# Interface edits in a minibinder against a Rieske domain-containing protein

The target was a Rieske domain-containing protein from Pseudomonadota.

Target sequence: MSRYRIGNEADFPSNQVKACQAGGHNLAVYALRDGYYATQAACPHLKAPLAKGKVLDDRLIQCPWHRARFDIRTGEVMDWANFPPGIQMLNVVRKEKALQTYPIKVEDGVLYVEIAD

Starting binder sequence: SGAYHFIELVKLMPEDLAIEFLDLWEEADTSKERRRAFREIAKKAKKKGLDVDRMREIFEEIMDEIEN

Predicted complex (target, then binder):
Amino acid sequence: MSRYRIGNEADFPSNQVKACQAGGHNLAVYALRDGYYATQAACPHLKAPLAKGKVLDDRLIQCPWHRARFDIRTGEVMDWANFPPGIQMLNVVRKEKALQTYPIKVEDGVLYVEIAD
Amino acid sequence: SGAYHFIELVKLMPEDLAIEFLDLWEEADTSKERRRAFREIAKKAKKKGLDVDRMREIFEEIMDEIEN
């Protein structure tokens, strides 16, 4: 397990998602009410940039392209891609896939991500 | 917007080519690999007489949304 510095707490406004790089990994980093979380940067459906999506209900990240929704803390699929009308034709070959998550630790106001290399 | 681009792109090709493109897309992790996936599909599309210029326009819009 490797640790990488992501930035300061002040760099991550509450209820927002930001794109980050750490240790050669592209990440989305989320500031929620109970702490900070990280996931893969690309939506598992068709690789949309999740950092351009919306954080909903202090829990979900909604993909900006096709509105797939994932639990930020667990990576569980809560809703699969359902937008726009007609997306279901693509979903025949694009099956549900969970979002990869990574732990964040906060030490002296600095965020670190832990990734198994 | 990016929401419609993949639908528009796959509608320009027969189903078997669309499935091949989506499989290559799933395996691609870098912009270089994604562009290679499109180039392979574009070669087959050209041989089939498909509108490769329109396909490329849509593909580049997808990549712009990812990269910018």

All structures were modelled, and every effect on binding is a prediction drawn from them rather than a measurement.

## Helix 1 and its neighbours at the interface

The first mutant combined A3S and L22D. Binder Ala3, in helix 1, lay against target Trp65 and Phe83 and made a backbone hydrogen bond to His66, while binder Leu22, in helix 2, touched target Val93. Relative to the starting design, the pair greatly reduced predicted binding. No reliable pose emerged, and the start remained the incumbent. Polar groups may have suited these nonpolar contacts poorly, although neither edit was tested alone.

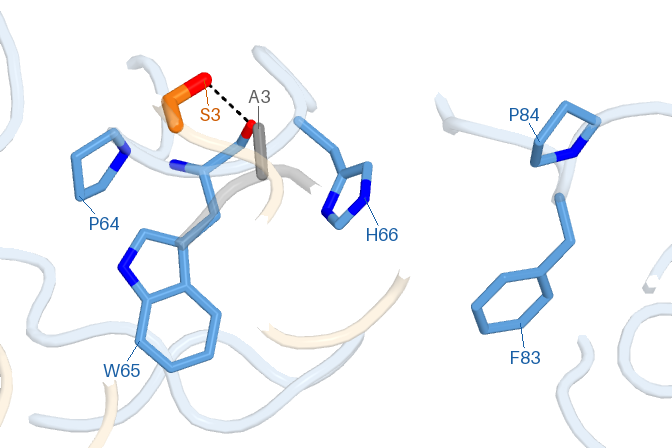
A3S near target Trp65, His66 and Phe83, with the old side chain gray, the new one orange and target residues blue. Throughout, dashed lines are the polar contacts of just the one model drawn; only those that persist from model to model count as bonds in the text.

F6W enlarged a helix 1 aromatic that rested on target Leu46 and Trp65. The change was predicted to help binding, and the mutant became the incumbent. Binder Trp6 kept both contacts and also reached target His66, suggesting that the broader indole ring covered this patch more fully.

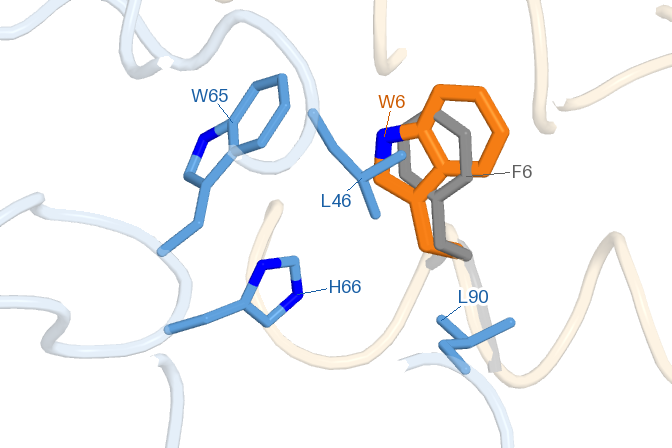
F6W with target Leu46, Trp65, His66 and Leu90.

Y4E was paired with E65K. Binder Tyr4 had touched target Pro84, and binder Glu65, in helix 4, had lain against target Trp65, hydrogen bonding to it and making a backbone hydrogen bond to Lys52. Under these edits, the modelled interface became much weaker. Glu4 only grazed the proline, Lys65 kept just the backbone bond, and binder Trp6 lost target His66, despite new packing by binder Ala3 and Leu22. Lost aromatic packing and a positive charge beside target Lys52 could both have contributed.

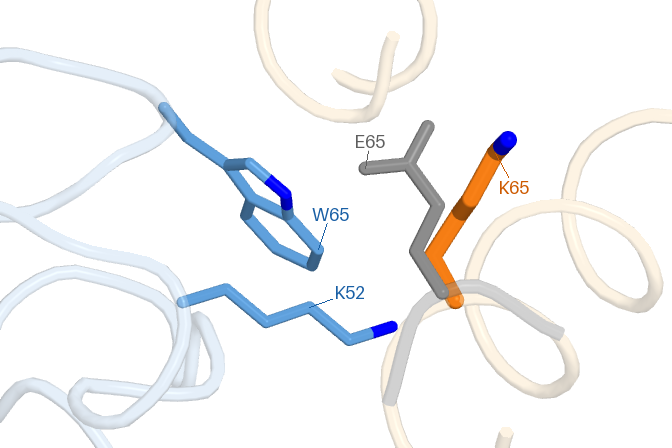
E65K with target Lys52 and Trp65.

I7E and E65P replaced binder Ile7, which nestled against target Pro84, Gly86 and Ile87, and the glutamate that engaged target Lys52 and Trp65. This mutant was predicted to be a far weaker binder than the incumbent. Glu7 made only marginal contact. Pro65 met target Pro49 and Lys52 without the former hydrogen bonds, and binder Asn68 also lost its bond to that lysine. A carboxylate was probably ill suited to the nonpolar site around position 7, though the proline may have shared the cost.

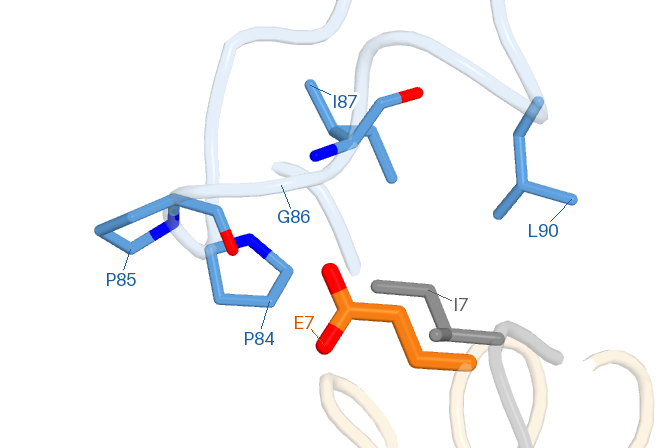
I7E with target Pro84, Gly86, Ile87 and Leu90.

I7H altered the same isoleucine, this time alongside E26K in helix 2. Binder Glu26 had formed salt bridges with target Arg94 and Lys97 and a backbone hydrogen bond to Lys47. As a result of the edits, much of the predicted affinity was lost, and the binder could not be placed with confidence. Charge repulsion at position 26 and a polar ring at position 7 were both plausible causes.

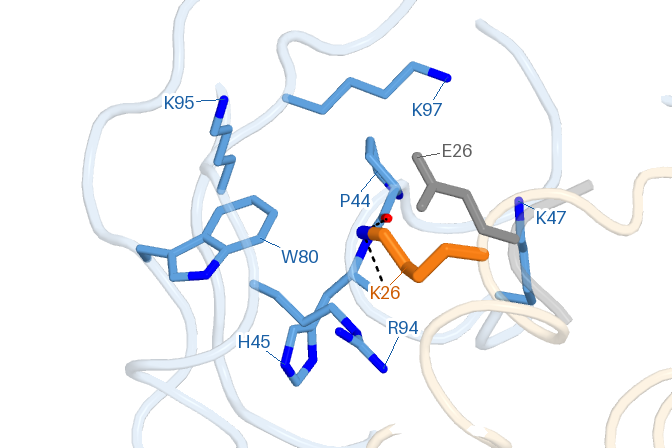
E26K with target Lys47, Arg94 and Lys97.

## The surfaces facing target Trp65 and Lys47

G2M, I62M and I66Q all bordered target Trp65, which binder Gly2 brushed from helix 1 and Ile62 and Ile66 contacted from helix 4. Their joint effect was to reduce predicted binding relative to the incumbent. Met2 and Gln66 touched the tryptophan, but Met62 had no stable contact and binder Glu65 lost both hydrogen bonds. A looser hold by helix 4 may have outweighed new packing elsewhere, including on target Pro84 and Val93.

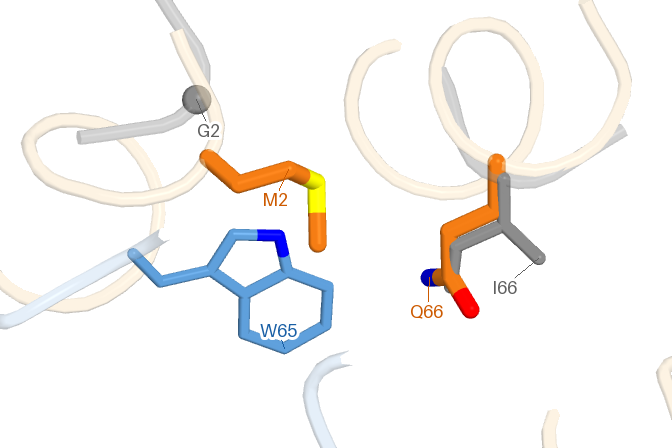
I66Q and G2M beside target Trp65, with the old binder superimposed on the new pose.

W25Y changed a helix 2 tryptophan that hydrogen bonded to the backbone of target Leu46 and lay along Lys47. This single edit severely hurt computed binding. Tyr25 preserved both interactions and added packing against Leu46, yet binder Ala28 lost its backbone hydrogen bond to target Lys47, and binder Asp29 lost its salt bridge there. The indole may therefore have helped position the adjoining binder loop, a role that its direct contacts would not reveal.

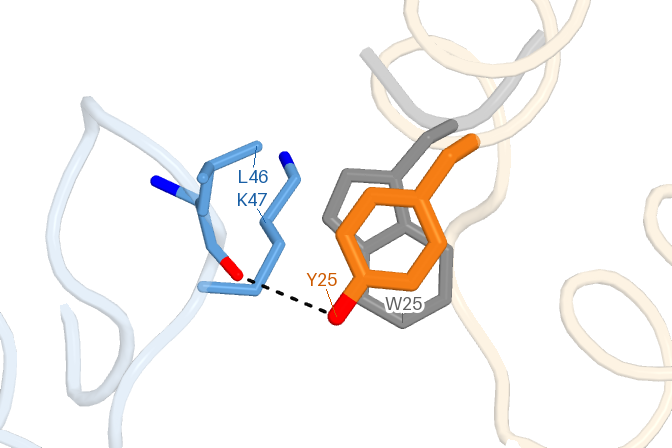
W25Y with target Leu46 and Lys47.

W6T and E26K removed the indole covering target Leu46, Trp65 and His66 and reversed the charge facing target Arg94 and Lys97. With both edits, the interface was predicted to become far weaker. No dependable pose was available to interpret, but a small polar threonine would be expected to cover less surface, and a lysine to repel its basic neighbours.

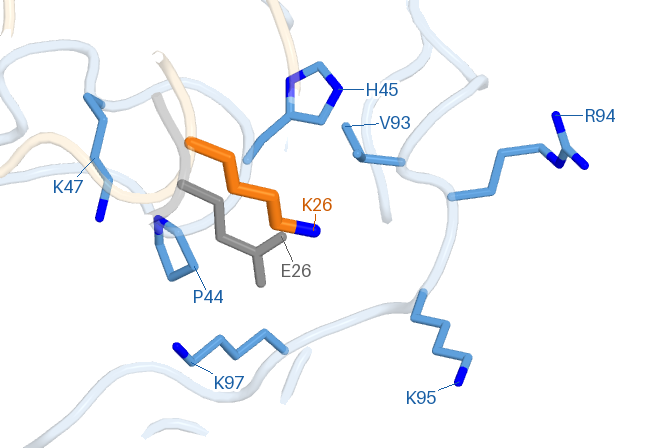
E26K with target Lys47, Val93, Arg94 and Lys97.

W6V and I7G shortened adjacent helix 1 side chains, which had spanned the target from Leu46, Trp65 and His66 to Pro84, Gly86 and Ile87. The mutant was computed to be a much weaker binder than the incumbent, and its placement was uncertain. It probably lacked nonpolar bulk, and the flexible glycine may also have destabilized the helix.

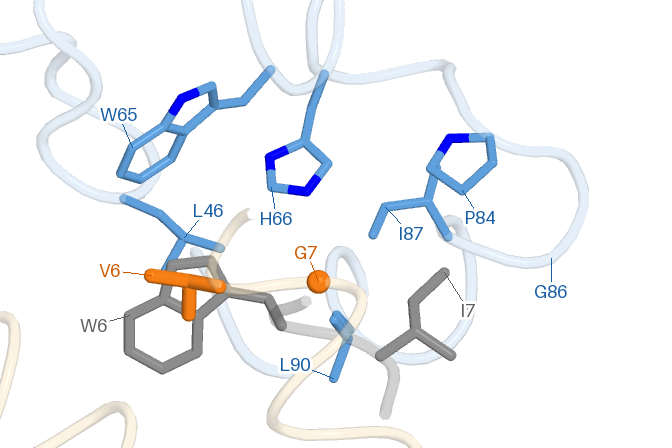
W6V and I7G with target Leu46, Trp65, Pro84 and Ile87.

Y4K, W6A and N68S were introduced together. Binder Tyr4 had touched target Pro84, binder Trp6 had covered the patch around target Trp65, and the binder's terminal Asn68 had made a backbone hydrogen bond to target Lys52. Predicted affinity fell sharply as a result, leaving no trustworthy pose. Removing two aromatic rings from helix 1 offered a likely explanation, although the three edits could not be separated.

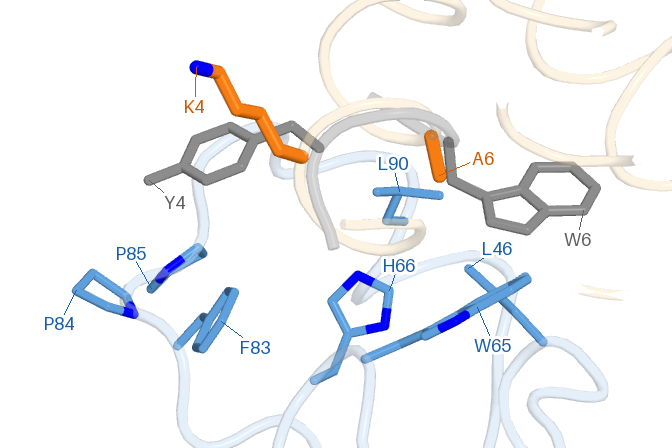
W6A and Y4K with target Leu46, Trp65, Phe83 and Pro84.

## The charged contacts at target Lys52, Lys47 and Arg94

H5D changed a helix 1 residue with no persistent target contact, while E65D shortened the acid that engaged target Lys52 and Trp65. Together they improved predicted binding, and both joined F6W in the incumbent. Asp65 retained the glutamate's interactions and added a salt bridge to target Lys52, although binder Asn68 lost its bond to that residue. The shorter side chain may have placed the carboxylate more favorably, but a contribution from H5D could not be excluded.

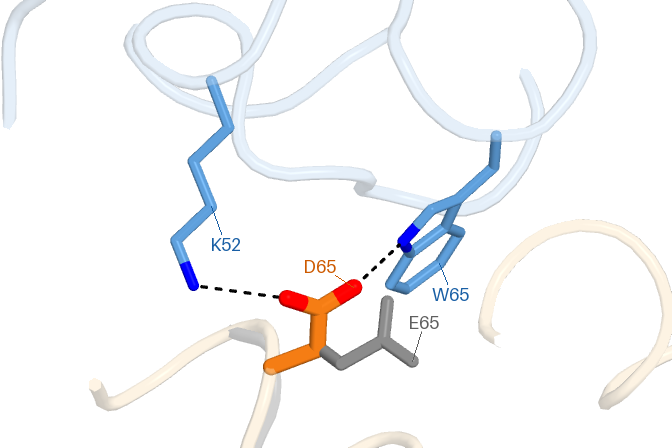
E65D with target Lys52 and Trp65.

I19T, E26L and E27K all fell in helix 2. Binder Ile19 had touched target Val93, binder Glu26 had paired with target Arg94 and Lys97, and binder Glu27 had grazed target Lys47. The combination was predicted to hurt binding greatly. Thr19 shifted to target Val92, Leu26 touched only target Leu46, and Lys27 found no lasting partner. Binder positions 25, 26 and 28 all lost backbone hydrogen bonds to target Lys47, suggesting that a less acidic helix seated poorly on this basic surface.

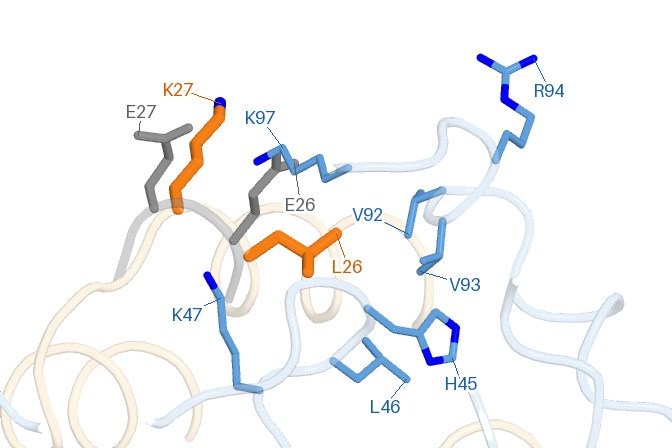
E26L and E27K with target Leu46, Lys47, Arg94 and Lys97.

G2P, Y4E and D65E replaced the glycine skimming target Trp65 and His66, the tyrosine on target Pro84 and the aspartate bonded to target Lys52 and Trp65. Under these edits, the predicted interface weakened. Pro2 reached the tryptophan and Glu4 still touched target Pro84, while Glu65 kept the salt bridge but lost its hydrogen bond to the tryptophan. That loss, or the missing ring at position 4, may have outweighed added packing by binder Ala3 and Lys11.

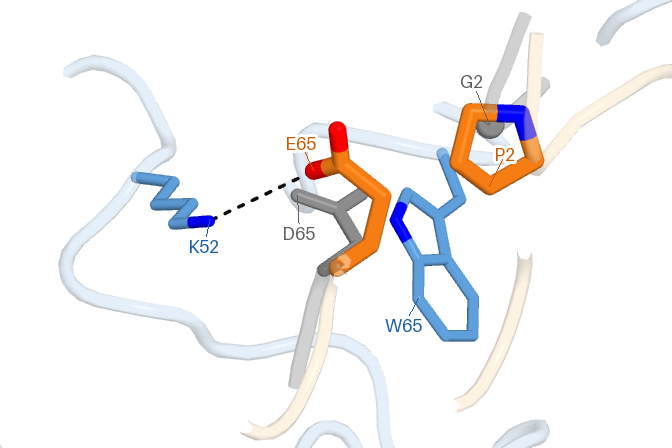
D65E and G2P with target Lys52 and Trp65.

A28S and D29A edited the binder loop, where Ala28 made a backbone hydrogen bond to target Lys47 and Asp29 by now scarcely reached it. D65Y also replaced the acid paired with target Lys52. The mutant was predicted to bind about as well as the incumbent, which was retained. Ser28 kept the backbone bond and Ala29 remained peripheral. Tyr65 spread across target Pro49, Lys52, Pro64 and Trp65, so broader packing, here and elsewhere, may have offset the lost salt bridge and hydrogen bond to Trp65.

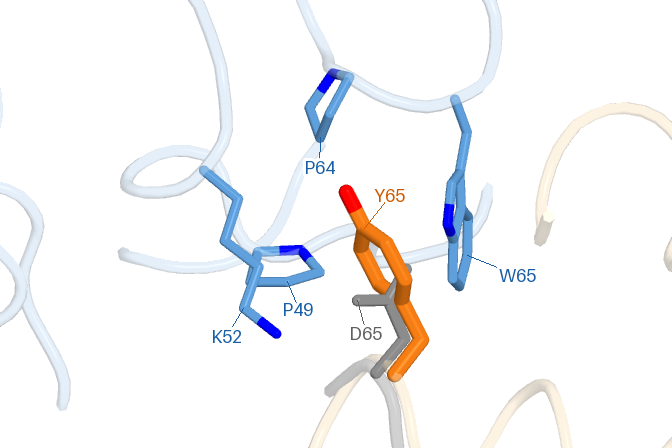
D65Y with target Pro49, Lys52, Pro64 and Trp65.

G2P recurred with E26D and R34M. Binder Gly2 had only brushed the target, binder Glu26 had bridged to target Arg94 and Lys97, and binder Arg34, in helix 3, had held a positive charge near target Lys47. Predicted affinity was gained, and all three edits were carried forward. Pro2 rested on target Trp65, Asp26 kept the Arg94 bridge but not the one to Lys97, and Met34 lay against Lys47. Binder Ala3 and Tyr4 also extended their packing. Relief of repulsion and a snugger helix 1 were plausible reasons, though no edit was isolated.

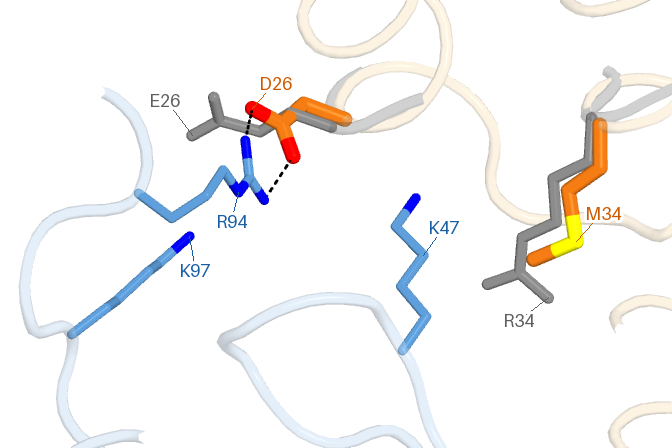
E26D and R34M with target Lys47, Arg94 and Lys97.

## Nonpolar packing around target Trp65

W6V, now alone, shortened the side chain covering target Leu46, Trp65 and His66. Its predicted effect was to reduce binding relative to the incumbent. Val6 kept the latter two contacts but missed Leu46, and binder Ala3, Ile7 and Asp65 each lost some packing. Nonpolar character was apparently insufficient without the reach of a large ring.

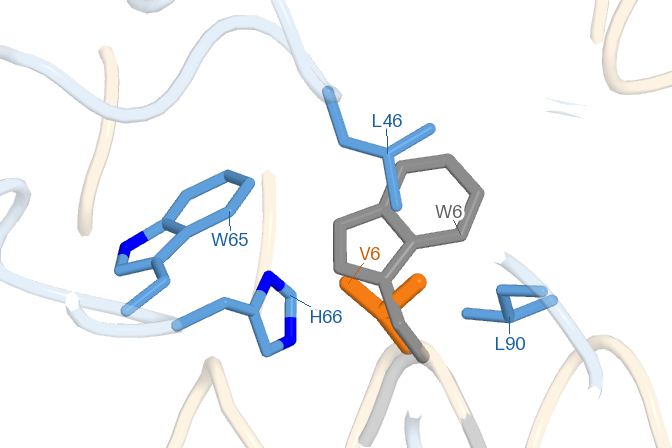
W6V with target Leu46, Trp65, His66 and Leu90.

I62W enlarged a helix 4 residue that leaned on target Trp65. The change badly hurt predicted binding. Trp62 still touched that tryptophan, and binder Ala3 lost contact with target Pro84. These small differences did not explain so large an effect, although crowding by the indole was possible.

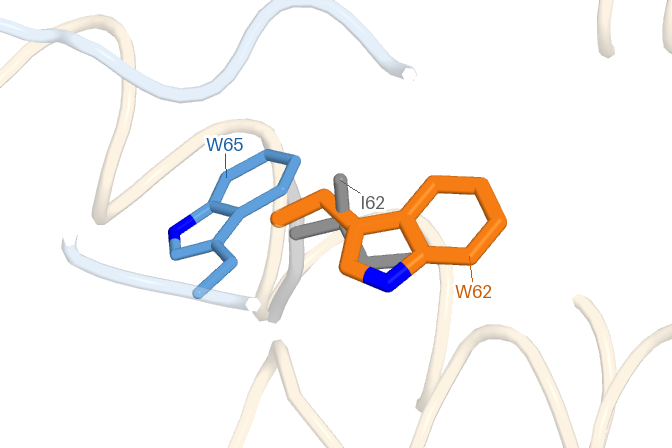
I62W beside target Trp65.

## The whole interface

The best design carried G2P, H5D, F6W, E26D, R34M and E65D. It had a confidently modelled interface and was predicted to bind far better than the start.

Final binder sequence: SPAYDWIELVKLMPEDLAIEFLDLWDEADTSKEMRRAFREIAKKAKKKGLDVDRMREIFEEIMDDIEN

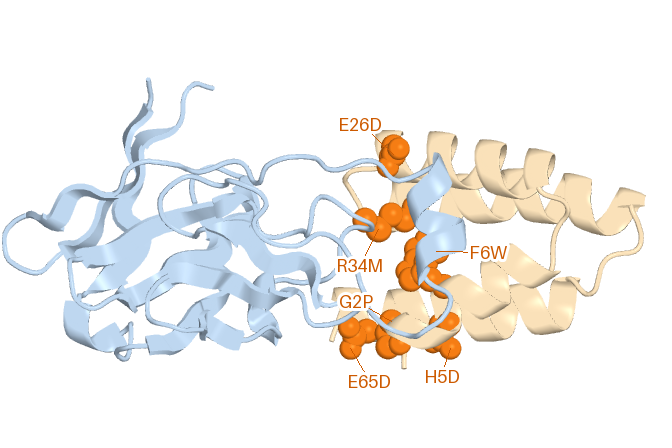
The final complex, with the target pale blue, the binder pale orange and side chains that differ from the start as orange spheres.

The predictions favored a nonpolar face on binder helix 1, with tryptophan at position 6 over target Leu46, Trp65 and His66. Binder Ala3, Tyr4 and Ile7 met the target stretch from Phe83 to Ile87, though their importance rested on combined edits. Tryptophan was preferred to tyrosine at binder position 25, and isoleucine to tryptophan at 62.

Opposite the target's basic residues, the favored designs placed an acid at position 26 for Arg94, an uncharged methionine at 34 beside Lys47, and aspartate at 65 for Lys52, where tyrosine also appeared tolerable. The predictions argued against shrinking position 6, and against mutants that put polar residues or glycine at 7, charged residues at 4, or lysine at 26 or 65.